How does a small protein grip a surface where oily patches lie beside charged side chains? This site on a 2Fe-2S iron-sulfur cluster-binding protein from Pectobacterium presents leucines, isoleucines and aromatic rings among lysines and glutamates. A binder must cover the nonpolar groups without leaving the charges stranded away from water or a partner.

Target sequence: MKMAVYKVKDVATRTEIEVPDDVYILDAFEEAGVDLPYSCRAGACSSCVALRISGQVDQSDASFLDDIQKKYFVLLCSAYPQSDCVIKSGVEELLTEVDFDKLENGWELISGFENESS

Starting design, a helical minibinder of 73 residues: GPAELIAKLKLLTPEERRNVIIAFAIARLLGTEEEADEFLQFHISEARGSPKAVAAYREALSMIRAYHRRLAQ

Predicted starting complex, target first:
């Protein structure tokens, strides 16, 4: 059985490490000496949340994020890399600022948006 | 701009539309143009099987680039 190893770059700490596809991303960063935010370490809270800028992860062990949120956010304590990834750690505030229910009808967000023409 | 993006969103499935809108909202809240640009380019890459979704993401990207450039002034 082959175990793949992927590069995971965190833009918040400006670090890039190699993470086996059977090691949680948070654990790999800690082994490399990079301390990232966490609390429960069980995928049941948002303290370890990162934005997925690019790449694929397996976070089927995570329970705090719903399927829509999982498209954009990663609970690092319960996620395995499935490709090379770029993440931004420490984004718990961003997660709480995005109102996913309102964004399902987001015409008002767009119609009121400041753009280059203003 | 907003009108162009709205027109493109109306051509998408409800799921595709939601995905573009959420990506737009997140990209607006990111700290730099660089982060927002990489984030949206990844979503464009993932949407490559839907030319209409790609067009919507590209319009969103254009709006986000202008927004972050203005904030950086």
């Amino acid at each position: 059985m082959k175990m793949a190893v992927y590069k995971v770059k965190d833009v918040a700490t400006r670090t890039e490490i190699e993470v086996p596809d059977d090691v949680y991303i948070l654990d790999a960063f800690e082994e490399a000496g990079v301390d990232l935010p966490y609390s429960c370490r069980a995928g049941a809270c948002s303290s370890c949340v990162a934005l997925r800028i690019s790449g694929q992860v397996d976070q089927s062990d995570a329970s705090f994020l719903d399927d829509i949120q999982k498209k954009y956010f990663v609970l690092l304590c319960s996620a395995y890399p499935q490709s090379d990834c770029v993440i931004k750690s420490g984004v718990e505030e961003l997660l709480t600022e995005v109102d996913f229910d309102k964004l399902e009808n987001g015409w008002e967000l767009i119609s009121g948006f400041e753009n280059e023409s203003s | 701009g907003p009108a162009e993006l709205i027109a493109k969103l109306k051509l998408l499935t409800p799921e595709e539309r939601r995905n573009v809108i959420i990506a737009f909202a997140i990209a607006r809240l990111l700290g730099t143009e660089e982060e927002a640009d990489e984030f949206l380019q990844f979503h464009i890459s993932e949407a490559r099987g839907s030319p209409k979704a790609v067009a919507a993401y590209r319009e969103a990207l254009s709006m986000i680039r202008a927004y972050h450039r203005r904030l950086a002034q």

Every structure and every shift in binding described here comes from a computer prediction, not a measurement. Changed residues always belong to the binder, and the partners they touch belong to the target.

## Candidate 1

Binder Ala25, in helix 2, grazes target Leu103 and Leu109, while Gly31, in the following loop, just reaches Lys88. Should Ala25Asp with Gly31Glu be avoided?

No, predicted binding improves, and this becomes the running best. Asp25 rests against Leu109, Glu31 forms a salt bridge with Lys88, and binder Leu29 gains contact with Glu97. The charge pair and closer packing may both help, though their shares cannot be separated.

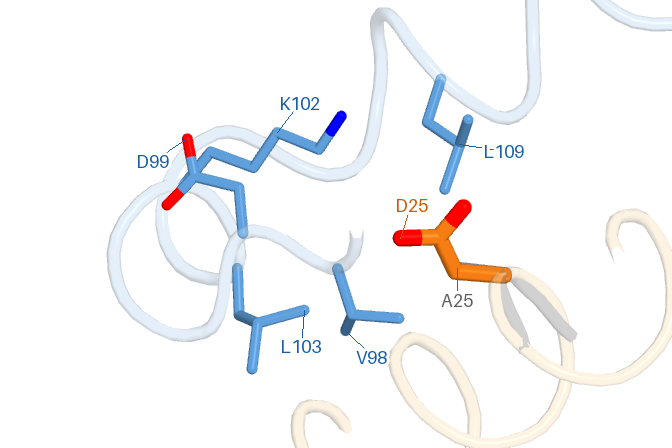
Ala25Asp, with the old side chain gray and the new one orange, near target Val98, Leu103 and Leu109 in blue. The close-ups each come from a single predicted structure, whose polar contacts are dashed; a bond that most other predictions lack is treated as absent in the text.

## Candidate 2

Asn19, in helix 2, touches target Lys71 and makes a backbone hydrogen bond to Tyr72. In helix 3, Glu38 lies against Ile53 and Val86, while Glu46 pairs with Arg52 and hydrogen-bonds to Gln56. How do Asn19Asp, Glu38Ala and Glu46Gln affect the thermodynamic favourability of binding?

It is predicted to rise, so all three join the earlier two in the running best. Asp19 keeps the backbone bond and adds a salt bridge to Lys71, whereas Ala38 and Gln46 only brush the target. The new bridge may offset the lost contacts, but does not clearly explain the gain.

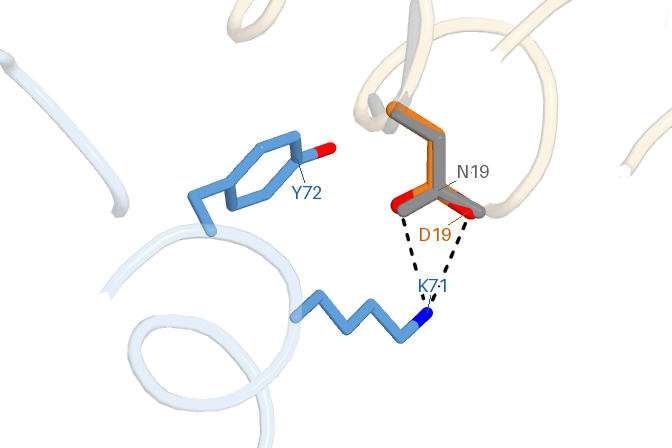
Asn19Asp beside target Lys71 and Tyr72.

## Candidate 3

At the binder's amino end, Pro2 touches target Ile110 and Glu114, while Gly1 and Ala7 have no steady partner. Would a variant with Gly1Ser, Pro2Ser and Ala7Glu outcompete the running best?

Plausibly not; they are predicted to be evenly matched, and the changes are dropped. Ser2 adds hydrogen bonds to Ile110 and Glu114, Ser1 grazes Glu114, and Glu7 stays free. Such bonds may merely replace bonds to water.

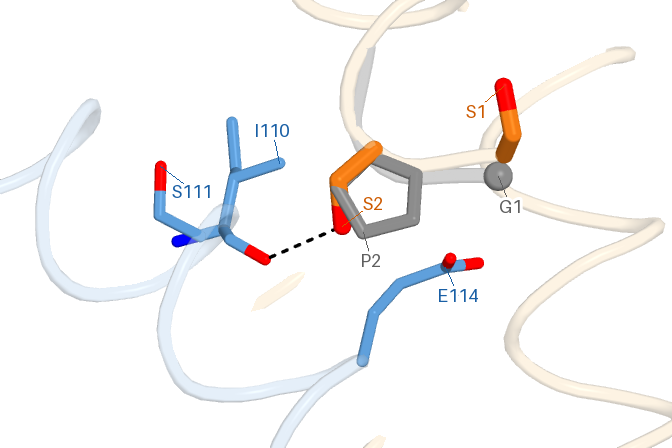
Pro2Ser and Gly1Ser near target Ile110, Ser111 and Glu114.

## Candidate 4

In helix 2, Arg17 leans on target Trp107, and Ile22 on Tyr72 and Phe100. After Arg17Lys and Ile22Met, does binding go down?

Yes, predicted binding falls sharply. Both new residues keep the same partners, so the contacts do not explain it. Branched isoleucine may fit the aromatic rings better than flexible methionine, but either change could be responsible.

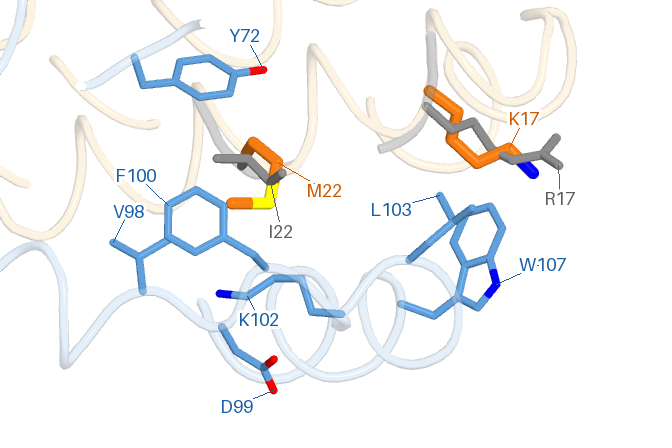
Ile22Met and Arg17Lys with target Tyr72, Phe100 and Trp107.

## Candidate 5

Pro2 meets target Ile110 and Glu114, Asp25 rests on Leu109, and Ala38 skims Ile53. Should Pro2Ser, Asp25Ala and Ala38Glu together be avoided?

Yes, modelled binding drops. Ser2 adds its hydrogen bonds and Glu38 settles on Ile53, but Ala25 hardly reaches Leu109. Since Pro2Ser was part of a neutral candidate, the two reversions are the likelier cause.

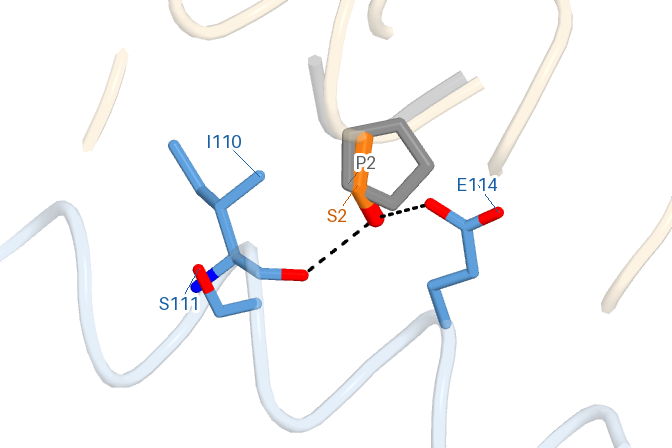
Pro2Ser near target Ile110, Ser111 and Glu114.

## Candidate 6

Arg18, in helix 2, touches target Ile68 and sits near the like-charged Lys71. In helix 3, Glu35 bridges to Lys88 and Ala38 grazes Ile53. How do Arg18Ala, Glu35Arg and Ala38Ser affect the favourability of binding?

It is computed to fall steeply. Ala18 loses Ile68, Ser38 adds little, and Arg35 touches Val11 while bringing positive charge near Lys88. Turning attraction into repulsion is a plausible cost, alongside the lost packing.

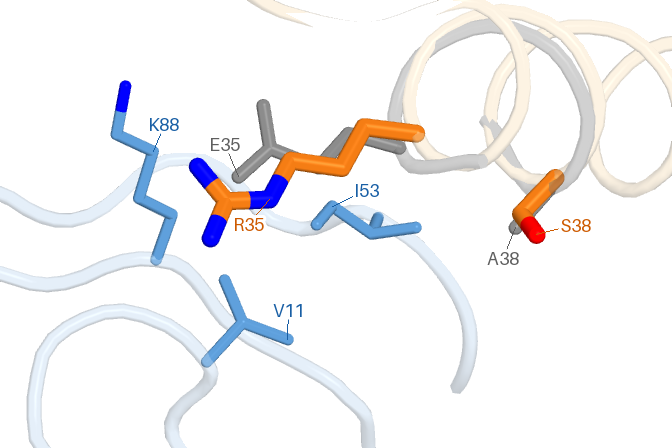
Glu35Arg and Ala38Ser with target Val11, Ile53 and Lys88.

## Candidate 7

Leu9, in helix 1, contacts target Trp107; Ala23, in helix 2, brushes Tyr72; and Phe42, in helix 3, covers Arg52, Ser54 and Gly55. Would a variant with Leu9Ile, Ala23Glu and Phe42Ile outcompete the running best?

No, it is expected to lose by a wide margin. Ile9 keeps Trp107 and Glu23 hydrogen-bonds to Tyr72, but binder Asp19 trades its backbone bond to that tyrosine for another hydrogen bond. Ile42 reaches only Ser54, suggesting that a flat ring covers this stretch better.

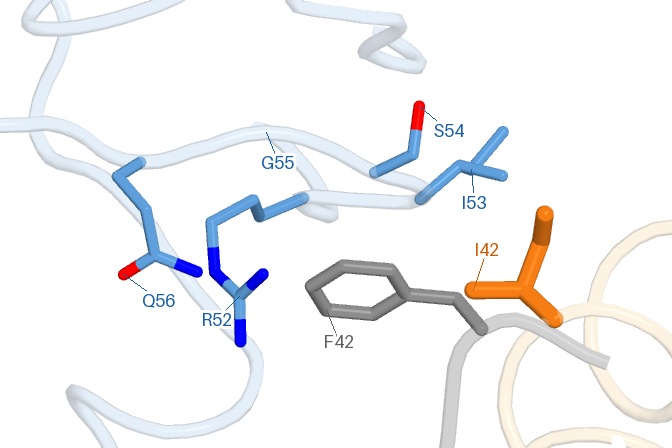
Phe42Ile against target Arg52, Ser54 and Gly55.

## Candidate 8

In helix 2, Ile21 sits on target Leu103 and Gly106, and Ile22 on Tyr72 and Phe100. Does binding weaken after Ile21Glu and Ile22Met?

Yes, the prediction is weaker. Met22 keeps its partners, but Glu21 makes only glancing contacts, and the helix loses links to Ile68, Tyr72 and Phe73. A carboxylate probably suits this oily patch poorly, though methionine may share the blame.

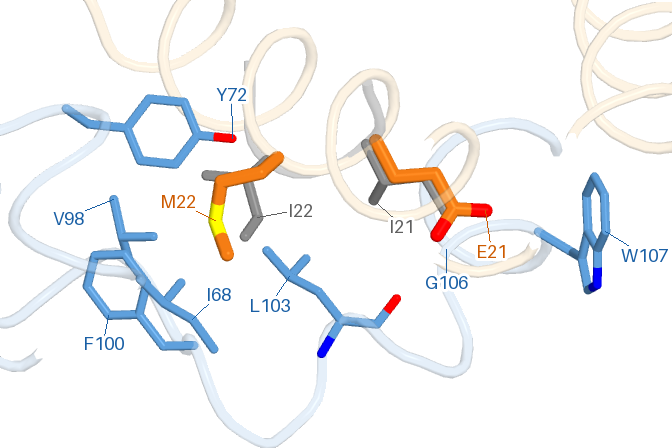
Ile22Met and Ile21Glu among target Tyr72, Phe100, Leu103 and Gly106.

## Candidate 9

Leu5, in helix 1, touches target Ile110, Glu31 pairs with Lys88, and Phe42 spans Arg52, Ser54 and Gly55. Should the combination of Leu5Ala, Glu31Leu and Phe42Leu be avoided?

Yes, predicted binding is far weaker. Ala5 scarcely reaches Ile110, Leu31 exchanges the salt bridge for contact with Ile53, and Leu42 retains only Arg52. Any of these losses could outweigh a new hydrogen bond from binder Gln46 to Arg52.

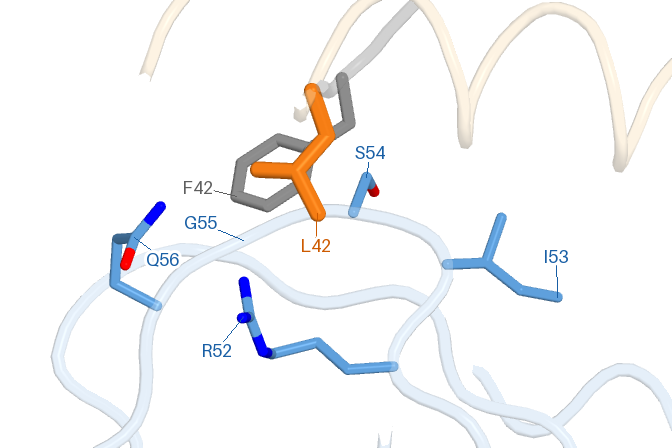
Phe42Leu beside target Arg52, Ser54 and Gly55.

## Candidate 10

Asp25 touches target Leu109, Glu35 bridges to Lys88, and Phe39, in helix 3, nestles among Leu51, Ile53 and Tyr72. How favourable is binding after Asp25Tyr, Glu35Ser and Phe39Leu?

It is modelled as much less favourable. Tyr25 spreads over Val98, Leu103 and Leu109, but Ser35 loses the bridge and Leu39 keeps only Ile53. Binder Phe24 and Ile26 also shed contacts, so the tyrosine may gain ground at its neighbours' expense.

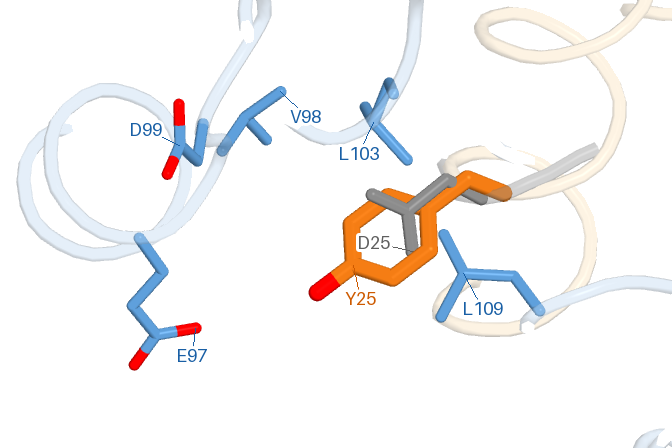
Asp25Tyr near target Val98, Leu103 and Leu109.

## Candidate 11

Ala23 skims target Tyr72, Phe39 contacts Leu51, Ile53 and Tyr72, and Tyr67, in helix 4, meets Phe113. Would a variant with Ala23Arg, Phe39Arg and Tyr67Trp win the target from the running best?

No, it is predicted to fall far behind. Arg23 lies against Tyr72 and Trp67 keeps Phe113, but Arg39 holds only Ile53. Putting a charge where a ring filled a nonpolar hollow is probably costly, although that change is not tested alone.

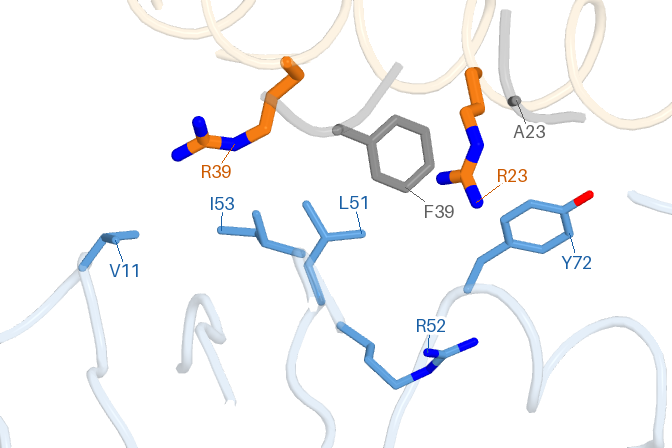
Phe39Arg and Ala23Arg with target Leu51, Ile53 and Tyr72.

## Candidate 12

Arg28, late in helix 2, lies along target Leu109 and Phe113, and Leu30, in the loop, touches Leu51. Does binding decline with Arg28Ala and Leu30Val?

No, computed binding stays about level, and the running best stands. Ala28 still meets Phe113, while Val30 only grazes Leu51 and Leu94. The trimmed contacts appear to contribute little.

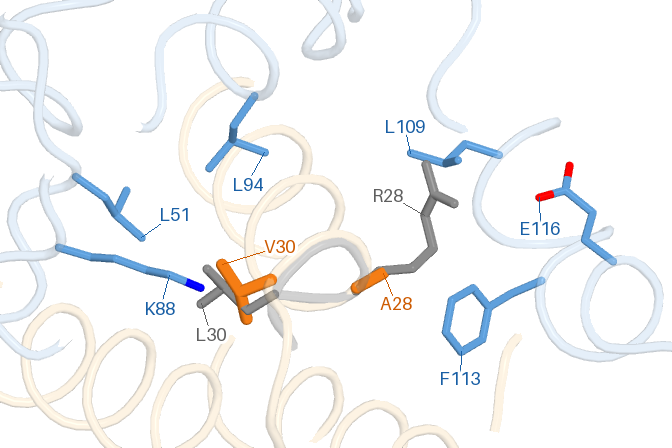
Arg28Ala and Leu30Val near target Leu51, Leu94, Leu109 and Phe113.

## Candidate 13

Asp19 bridges to target Lys71 and has a backbone bond to Tyr72, while Ile21 contacts Leu103 and Gly106. Should Asp19Tyr with Ile21Leu be avoided?

Not necessarily; the pair is predicted to be neutral, though it is not carried forward. Tyr19 rests on Lys71 and keeps the backbone bond, Leu21 adds Ile110, and binder Arg18 gains a salt bridge to Asp101. These gains may compensate for the lost bridge, or that bridge may matter little.

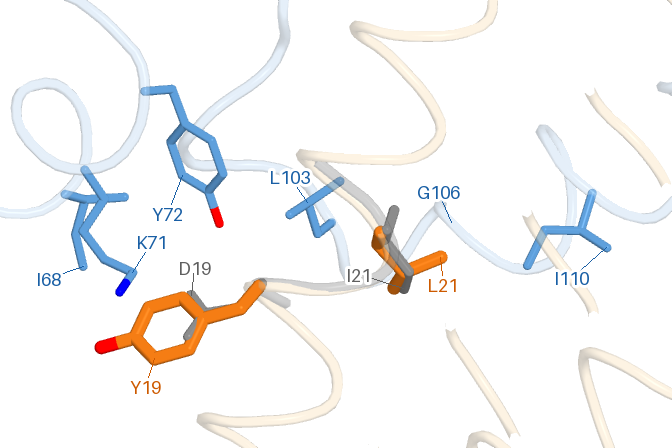
Ile21Leu and Asp19Tyr with target Lys71, Tyr72, Leu103 and Ile110.

## Candidate 14

Pro2 rests on target Ile110 and Glu114, Asp25 meets Leu109, and Ala38 brushes Ile53. What do Pro2Ala, Asp25Tyr and Ala38Arg do to the favourability of binding?

It plunges in the prediction. Ala2 keeps Ile110 and makes a backbone bond to Glu114, Tyr25 meets Val98 instead of Leu109, and Arg38 touches Ile53 and Val86 close to target Lys9. Repulsion from that lysine may compound a poor fit at position 25.

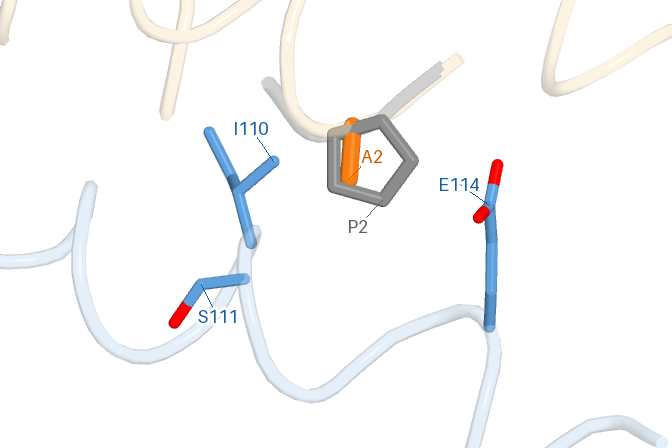
Pro2Ala beside target Ile110, Ser111 and Glu114.

## Candidate 15

Ile21 touches target Leu103 and Gly106, and one helical turn later Asp25 touches Leu109. Would a variant with Ile21Val and Asp25Phe outcompete the running best?

No, it is expected to lose. Val21 contacts Leu103 and Trp107, and Phe25 reaches Leu103, Ile110 and Phe113. Meanwhile binder Phe24 and Arg28 lose Leu109, and binder Met63 loses Phe113, suggesting that the new ring displaces existing packing.

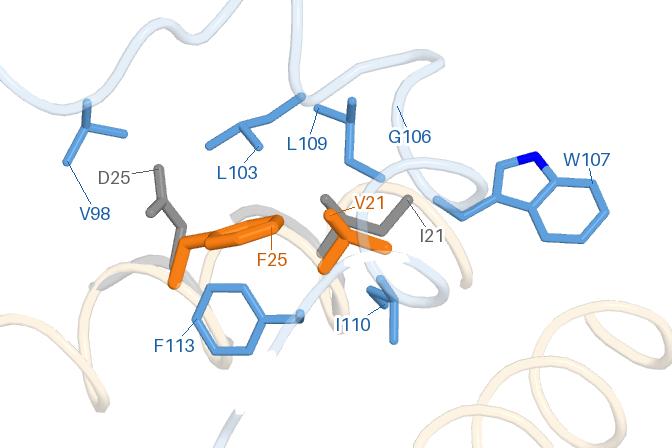
Asp25Phe and Ile21Val among target Leu103, Trp107, Ile110 and Phe113.

## Candidate 16

Pro2 contacts target Ile110 and Glu114, Asp25 leans on Leu109, and Ala38 just reaches Ile53. After Pro2Ser, Asp25Ala and Ala38His, does binding go down?

Yes, modelled binding decreases. Ser2 bonds to the backbone of Ile110, His38 touches Ile53 and Val86 and hydrogen-bonds to Ser54, and Ala25 meets Leu103 rather than Leu109. As in candidate 5, losing Asp25 or enlarging residue 38 could be the cause.

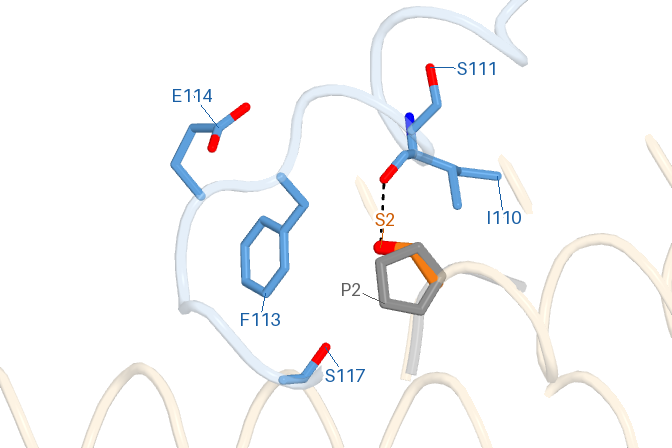
Pro2Ser near target Ile110, Phe113 and Glu114.

## Candidate 17

Asp25 sits against target Leu109, while Arg48, in a loop, and Arg69, in helix 4, have no steady partners. Should Asp25Tyr with Arg48Lys and Arg69Lys be avoided?

Yes, predicted binding drops, even though Tyr25 touches Glu97, Val98 and Leu109 and hydrogen-bonds to Glu97. Neither lysine holds the target, so the loss probably traces to position 25. The contacts do not explain why aspartate would do better there.

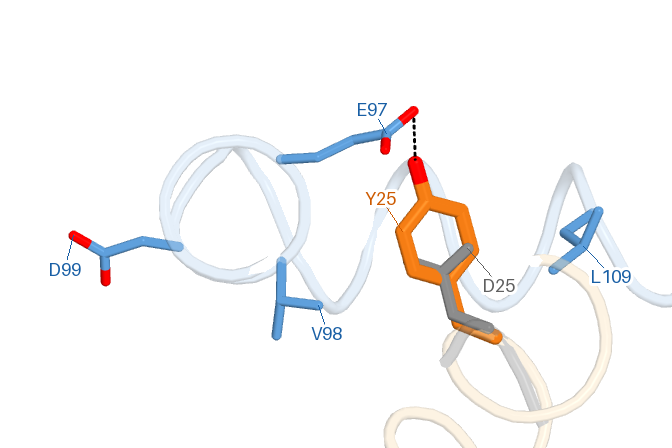
Asp25Tyr with target Glu97, Val98 and Leu109.

## What the predictions favor

The overall best is candidate 2, which carries Asn19Asp, Ala25Asp, Gly31Glu, Glu38Ala and Glu46Gln. It is predicted to bind far better than the starting design, with a confidently modelled interface.

Final sequence: GPAELIAKLKLLTPEERRDVIIAFDIARLLETEEEADAFLQFHISQARGSPKAVAAYREALSMIRAYHRRLAQ

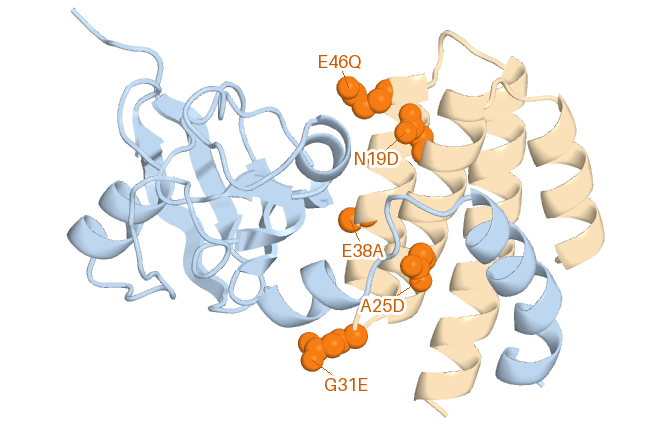
The whole final complex, with the target pale blue, the binder pale orange and the side chains that differ from the start as orange spheres.

The predictions favor a nonpolar centre with a specific shape. Binder Ile21 covers target Leu103 and Gly106, Ile22 meets Tyr72 and Phe100, and Ile26 reaches Leu51, Tyr72, Phe73 and Val98. Binder helix 1 covers Trp107 and Ile110, while Phe24 and helix 4 meet Phe113. Aromatic rings appear preferred at binder positions 39 and 42, where every replacement loses contacts and belongs to a candidate predicted to be far weaker.

Around that centre, they favor acidic side chains facing the target's lysines, especially binder Glu31 and Glu35 beside Lys88. Aspartate is preferred at position 25, where candidates with alanine, tyrosine or phenylalanine all fall behind, and alanine suffices at 38. There appears to be more freedom at the amino end, at positions 28 and 30, and for tyrosine at 19 paired with leucine at 21.

They disfavor candidates with arginine at binder position 35 or 38, a charge at 21 or 39, or methionine at 22. Because the changes come in groups, each of these preferences is an inference. Across the candidates, extra contacts alone do not reliably improve predicted binding, particularly when existing packing or charge pairs are lost to make them.